Client: How does a nanobody grip a site where leucine and isoleucine side chains lie among glutamates and arginines? The target is a bacterial RelE/StbE family addiction module toxin.

Target sequence: MIYEVRYDELALKQLKKMDRATKELIISYIEKNLVGTENPRLKGKPLVRNLADLWRYRVENYRIIAEINGNEITIFILEVEHRSKIYKKS

Starting nanobody: QVKLEESGGGLVQAGGSLRLSCAASGSTDSISYVGWFRQAPGKEREFVADIRLSNGRKYYADSVKGRFTIYRDNYKNTVYLQMNSLKPEDTAVYYCNAFILATETDYWGQGTQVTVSS

Predicted structure:
């Protein structure tokens, strides 16, 4: 089974706000590792939260949150966000 | 920070209905999911239902599918759980949960008791 990738509107809005280099990095990861894959769980880690089959992938300081749907053979990109930064003041 | 206020719990006869409410306040713009978990005496807390705020998709535990409905009030920052055809095994403390995917952070309400008598 070869998975196709679809994007949630939120993920599209998040990508549009990124600079070109960052967007290309994230899209390249998705195209290389997720589009047409037979094993969407080869990379990343599960997010055990609810019955949705949620998966998290990491690209540099960004996270890709996806829902893996085996019935539709689809990876649904839900969110793409920069990891939170914690600054310590001395 | 997010604060959650639950209401609507109580005692009901088997076959009856209750509606739980969860009002969220504080920094709510980052919340990804709002939903409900429950914990019966001597058991672990278990997922009941949630709703993804960005697209409205709903997720239900098998034990409640067809009986419970989760939905969001568009003009209030409130999520409801309509519980129909209640069974004694639905007896538990029900907790509202708000989850932020970006930080993987949970916020929990204080819980509201639901008791279903036979």
């Amino acid at each position: 089974m070869i998975y196709e990738v679809r994007y949630d509107e939120l993920a599209l809005k998040q990508l549009k706000k990124m600079d070109r280099a960052t967007k290309e990095l994230i899209i390249s990861y998705i195209e290389k590792n997720l589009v047409g894959t037979e094993n969407p769980r080869l990379k990343g880690k599960p997010l055990v939260r609810n019955l949705a089959d949620l998966w998290r992938y990491r690209v540099e300081n960004y996270r890709i949150i996806a829902e893996i749907n085996g019935n539709e053979i689809t990876i649904f990109i839900l969110e793409v966000e920069h990891r939170s930064k914690i600054y310590k003041k001395s | 920070q997010v604060k959650l206020e639950e209401s609507g719990g109580g005692l009901v006869q088997a076959g009856g209905s209750l509606r739980l409410s969860c009002a969220a306040s504080g920094s709510t713009d980052s919340i990804s999911y709002v939903g409900w978990f429950r914990q019966a005496p001597g058991k672990e807390r278990e997922f009941v239902a949630d709703i993804r705020l960005s697209n409205g998709r709903k997720y239900y535990a098998d034990s409640v599918k067809g009986r419970f409905t989760i939905y969001r009030d568009n003009y209030k920052n409130t999520v409801y759980l309509q519980m129909n055809s209640l069974k004694p095994e639905d007896t538990a403390v029900y907790y509202c949960n708000a989850f932020i995917l970006a930080t993987e952070t949970d916020y929990w309400g204080q819980g509201t008791q639901v008791t279903v008598s036979s």

Consultant: It has to cover greasy surface without stranding the neighbouring charges. Every structure and outcome here is a computed prediction, untested by experiment. Numbering is sequential along each chain, with no antibody scheme. Each mutant is built on and compared with the best design so far, the reference.

Client: Take R52→G/Y59→I/E104→D. In CDR2, R52 and Y59 both bond to target E67; in CDR3, E104 pairs with target R56 and R63. Do these mutations compromise recognition?

Consultant: Yes, predicted recognition is severely compromised, and no reliable pose emerges. Removing those E67 partners while shortening the acid may cost too much polar contact.

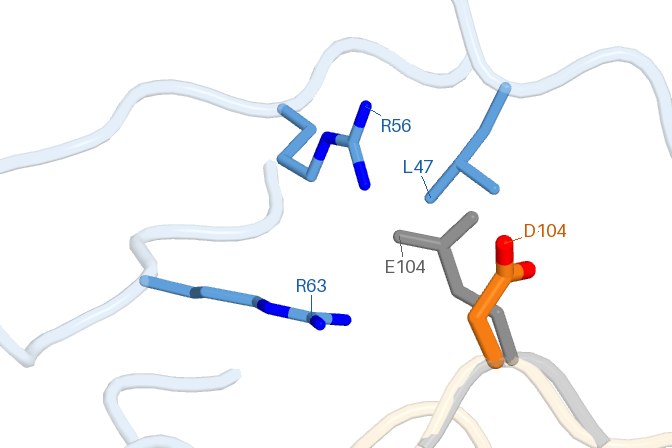
E104→D overlaid on the earlier pose near target L47, R56 and R63, with the old side chain gray, the new orange and target residues blue. Here and below, any dashes link polar atoms that lie close in one sampled model; some don't hold up in repeat predictions, and the text doesn't count them.

Client: In CDR1, Y33 only grazes the target, while R52 meets target E67 and L78. Relative to the reference, would Y33→F/R52→H be expected to raise or lower binding?

Consultant: Raise it, most likely, and this becomes the reference. The pose shifts: F33 settles against target L47, L54 and I65, and H52 hydrogen-bonds to target E79. A ring without a hydroxyl plausibly suits that greasy patch, though either mutation could be responsible.

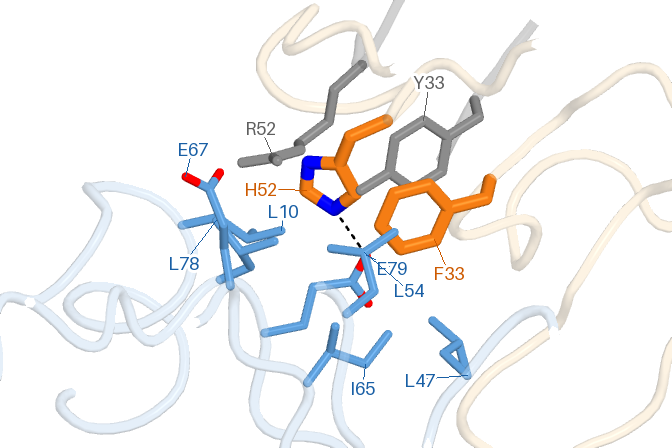
Y33→F/R52→H with target L47, L54, I65, E67, L78 and E79.

Client: F33 now covers that patch, and A102 in CDR3 lies against target S84, their backbones hydrogen-bonded. Does F33→Y/A102→S leave predicted binding intact?

Consultant: No, it greatly impairs predicted binding, and the nanobody cannot be placed with confidence. Both mutations add hydroxyls, which may be costly to bury.

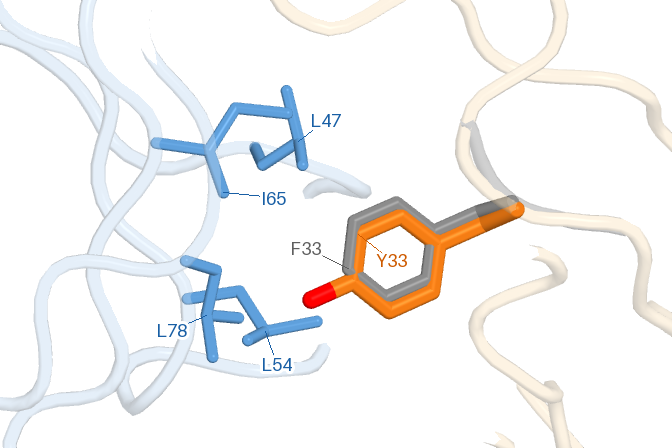
F33→Y overlaid on the earlier pose among target L47, L54, I65 and L78.

Client: In CDR2, R57 forms a salt bridge with target E67; Y59 hydrogen-bonds to it and touches target L51 and L54. Quick check on R57→A/Y59→R: gain, loss, or wash?

Consultant: A predicted loss. A57 has no lasting contact, and R59 keeps only target L54. Moving the arginine apparently fails to replace the bonds to E67.

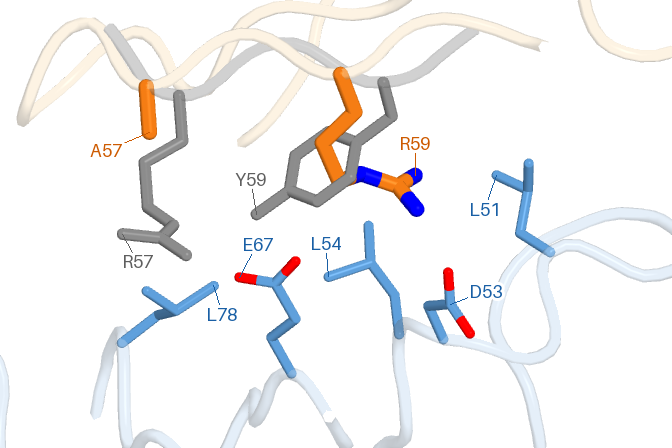
R57→A/Y59→R with target L51, L54 and E67.

Client: In CDR3, F99 touches target L47, and L101 rests on target R63, I65, E79 and E81. Does F99→I/L101→R compromise recognition?

Consultant: No, modelled recognition is about the same, so the reference stays. I99 still meets target L47, and R101 pairs with target E79. The salt bridge may offset the lost packing.

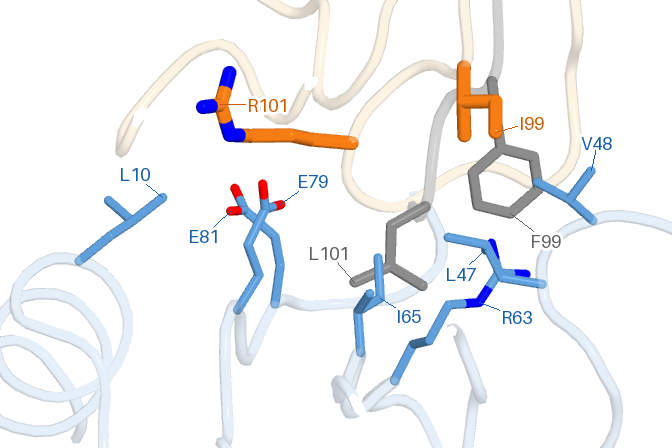
F99→I/L101→R with target L47, R63, I65, E79 and E81.

Client: Would R57→A/L101→K be expected to raise or lower binding? It changes the arginine paired with target E67 and the leucine over target I65 and its neighbours.

Consultant: Lower it sharply, most likely. With no dependable pose, the cause is uncertain. Alanine cannot keep the salt bridge, and lysine may not reproduce what arginine does at binder position 101.

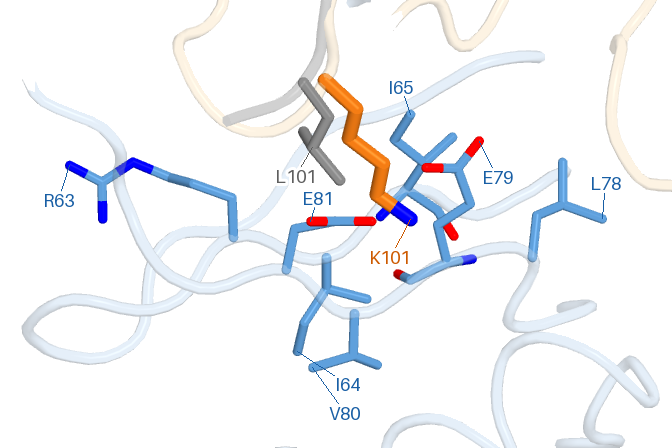
L101→K overlaid on the earlier pose near target R63, I65, E79 and E81.

Client: D50 in CDR2 now just brushes target V48 and L54, L101 has those same contacts, and T103 in CDR3 skims target S84 and I86. Does D50→L/L101→T/T103→E leave modelled binding intact?

Consultant: Yes, and predicted binding improves, making this the reference. T101 keeps target I65 and E81 while hydrogen-bonding to E79, and framework E44 gains a salt bridge with target R49. L50 makes only glancing contact, and E103 nothing steady. Threonine may suit this mixed surface, and removing an acid near greasy residues may help, but neither effect is isolated.

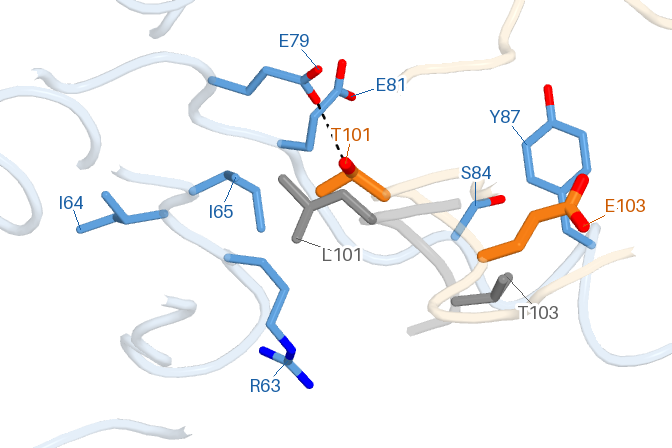
L101→T/T103→E with target I65, E79, E81 and S84.

Client: H52 hydrogen-bonds to target E79, while R57 pairs with target E67 and leans on F76. H52→N/R57→Y: gain, loss, or wash?

Consultant: A large predicted loss, with no trustworthy pose. Disturbing the partners of both target glutamates together is a plausible cause.

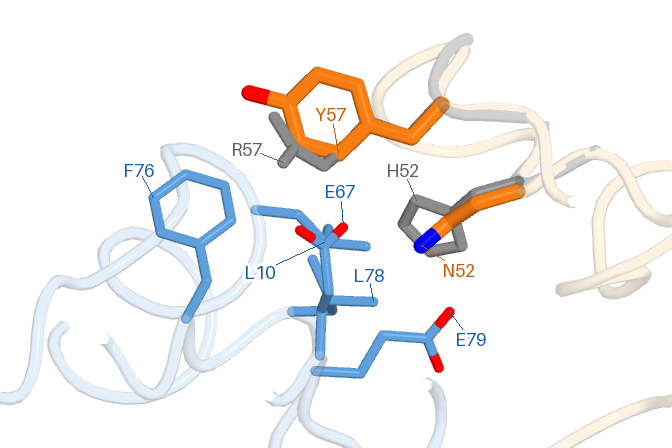
H52→N/R57→Y overlaid on the earlier pose near target E67, F76 and E79.

Client: R57 and Y59 both bond to target E67, and the tyrosine also contacts target L51, D53 and L54. Does R57→F/Y59→N compromise recognition?

Consultant: Yes, heavily, in the prediction. F57 lies against target L54, E67 and L78, but N59 hardly reaches the surface, and binder E44 loses target R49. Nonpolar contact seems a poor substitute for bonding to E67.

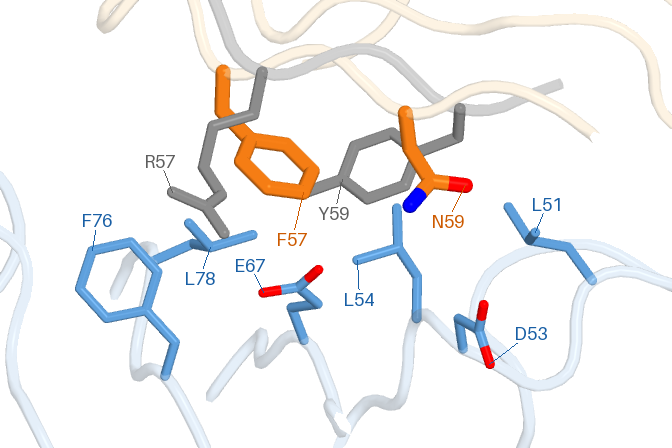
R57→F/Y59→N with target L51, D53, L54, E67 and L78.

Client: V34 in CDR1 has no stable target contact, and F99 touches target L47. Would V34→M/F99→L be expected to raise or lower binding?

Consultant: Raise it, most likely, and both mutations join the reference. L99 keeps target L47, which T101 now touches too, while M34 still lacks steady contact. The contacts do little to explain this gain.

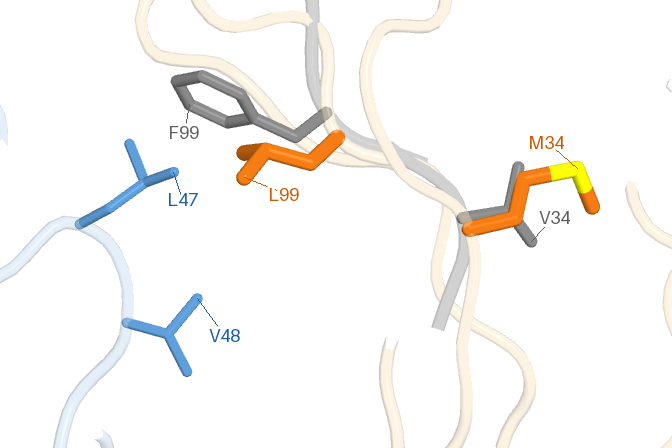
V34→M/F99→L with target L47 and V48.

Client: H52 hydrogen-bonds to target E79, its CDR2 neighbour N55 to target D8, and E103 now touches target I86. Does H52→R/N55→M/E103→V leave predicted binding intact?

Consultant: No, computed binding is badly impaired. R52 forms salt bridges with target D8 and E79, but M55 and V103 make only faint contact, and F33 loses target I65 and L78. The new charge pairs may come at the expense of hydrophobic packing.

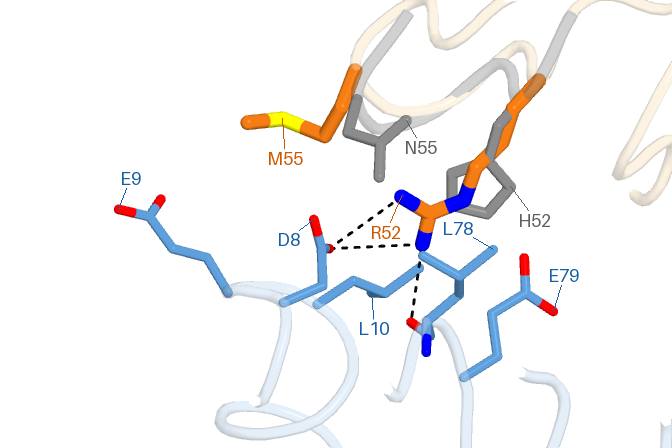
H52→R/N55→M with target D8, E9, L78 and E79.

Client: R57→Y/Y59→I replaces the arginine paired with target E67 and the tyrosine spanning target L51, L54 and E67. Gain, loss, or wash?

Consultant: A large loss is predicted. Y57 hydrogen-bonds to target E67 and touches F76 and L78, but I59 meets only E67, and F33 loses target L47. A neutral hydrogen bond probably cannot replace the original pair's grip.

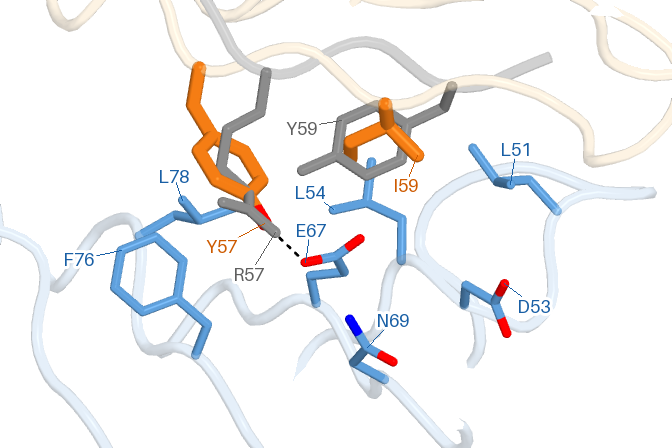
R57→Y/Y59→I with target L51, L54, E67, F76 and L78.

Client: S32 in CDR1 hydrogen-bonds to target E79, and L50 sits loosely by target V48, L51 and L54. Does S32→I/L50→R compromise recognition?

Consultant: Yes, predicted recognition falls steeply. The pose shifts, I32 merely grazes target E79, R50 meets target L54, and F33 loses target L47 and I65. Losing a hydroxyl and placing a charge among leucines could both contribute.

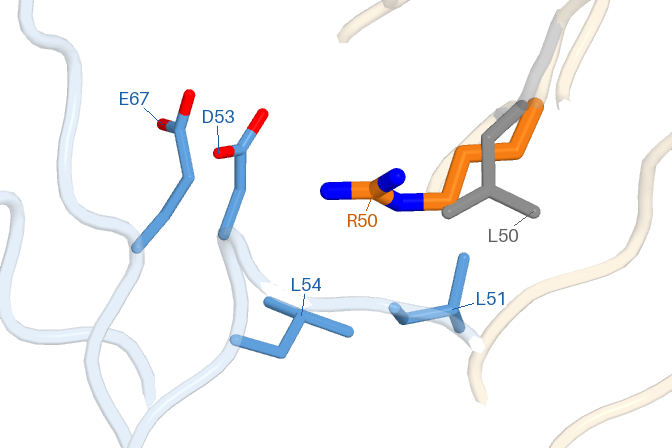
L50→R near target L51, D53, L54 and E67, with the old binder overlaid on the new pose.

Client: F33 contacts target L47, L54, I65 and L78; T101 meets target L47, I65 and E79; E103 touches target I86. Would F33→Y/T101→L/E103→T be expected to raise or lower binding?

Consultant: Lower it greatly, most likely. Y33 keeps only target L47 and L54, L101 cannot hydrogen-bond through its side chain, and T103 skims target S84. Binder S32 and N55 also lose their hydrogen bonds. This suggests the hydroxyl is better placed at 101 than at 33.

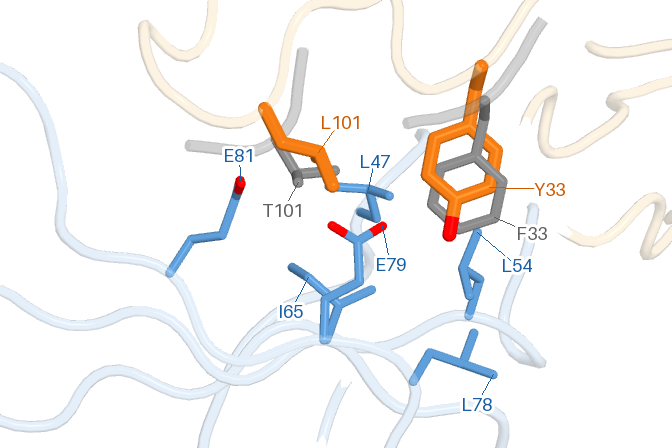
F33→Y/T101→L with target L47, L54, I65, L78 and E79.

Client: H52 bonds to target E79, A102 rests on target E81, and E103 on target I86. Does H52→L/A102→S/E103→T leave predicted binding intact?

Consultant: No, it impairs modelled binding. L52 meets target L78, S102 makes backbone hydrogen bonds with target R63 and S84, and T103 touches S84. These apparently fail to repay the lost histidine bond and F33's lost contact with target L78.

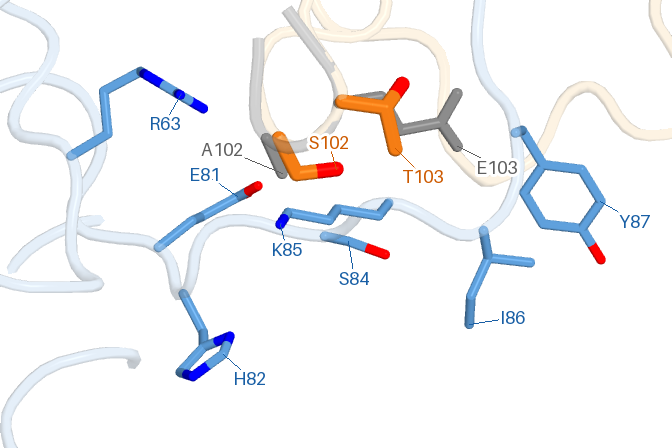
A102→S/E103→T with target R63, E81, S84 and I86.

Client: S32 hydrogen-bonds to target E79, and Y59 to target E67 while covering L51 and L54. Quick check on S32→Q/Y59→H: gain, loss, or wash?

Consultant: A large predicted loss. Q32 and H59 touch the same target residues, yet neither keeps its hydrogen bond. Donor reach and orientation seem to matter more than polarity alone.

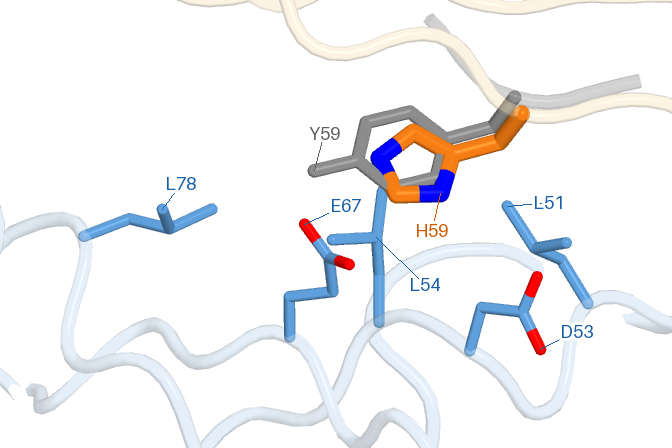
Y59→H with target L51, L54 and E67.

Client: Which design comes out best overall?

Consultant: The one carrying Y33→F/V34→M/D50→L/R52→H/F99→L/L101→T/T103→E. It is predicted to bind far better than the start, with a confidently modelled interface.

Final sequence: QVKLEESGGGLVQAGGSLRLSCAASGSTDSISFMGWFRQAPGKEREFVALIHLSNGRKYYADSVKGRFTIYRDNYKNTVYLQMNSLKPEDTAVYYCNALITAEETDYWGQGTQVTVSS

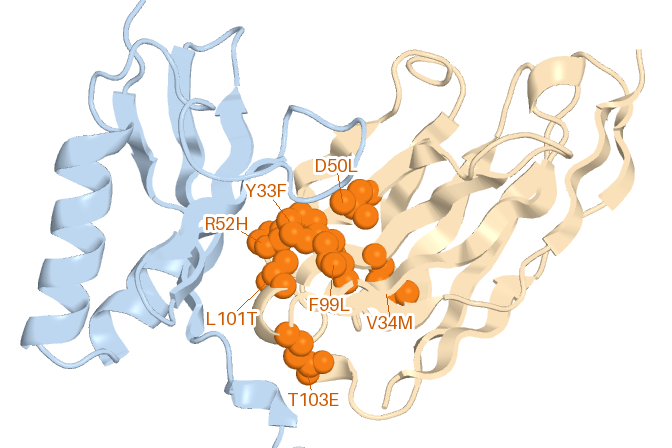
The whole final complex, with the target pale blue, the binder pale orange and side chains that differ from the start as orange spheres.

Client: So what does this target want from a binder?

Consultant: The predictions favor a hydrophobic centre edged with well-placed polar partners, though the mutations come in groups, so individual roles are inferred. Binder F33 covers target L47, L54, I65 and L78, with L99 also against L47. A small hydroxyl-bearing residue at 101 serves both that patch and target E79.

The target's acids favor donors: binder S32, H52 and T101 for E79, N55 for D8, and positively charged R57 with aromatic Y59 for E67. Its arginines favor acids: binder E104 for R56, R63 and R83, and E44 for R49.

The predictions argue against replacing binder R57 or Y59, restoring the hydroxyl at 33, enlarging 32 or putting a charge at 50. Above all, they disfavor extra contacts that come at the cost of F33's packing or the bonds to target E67 and E79.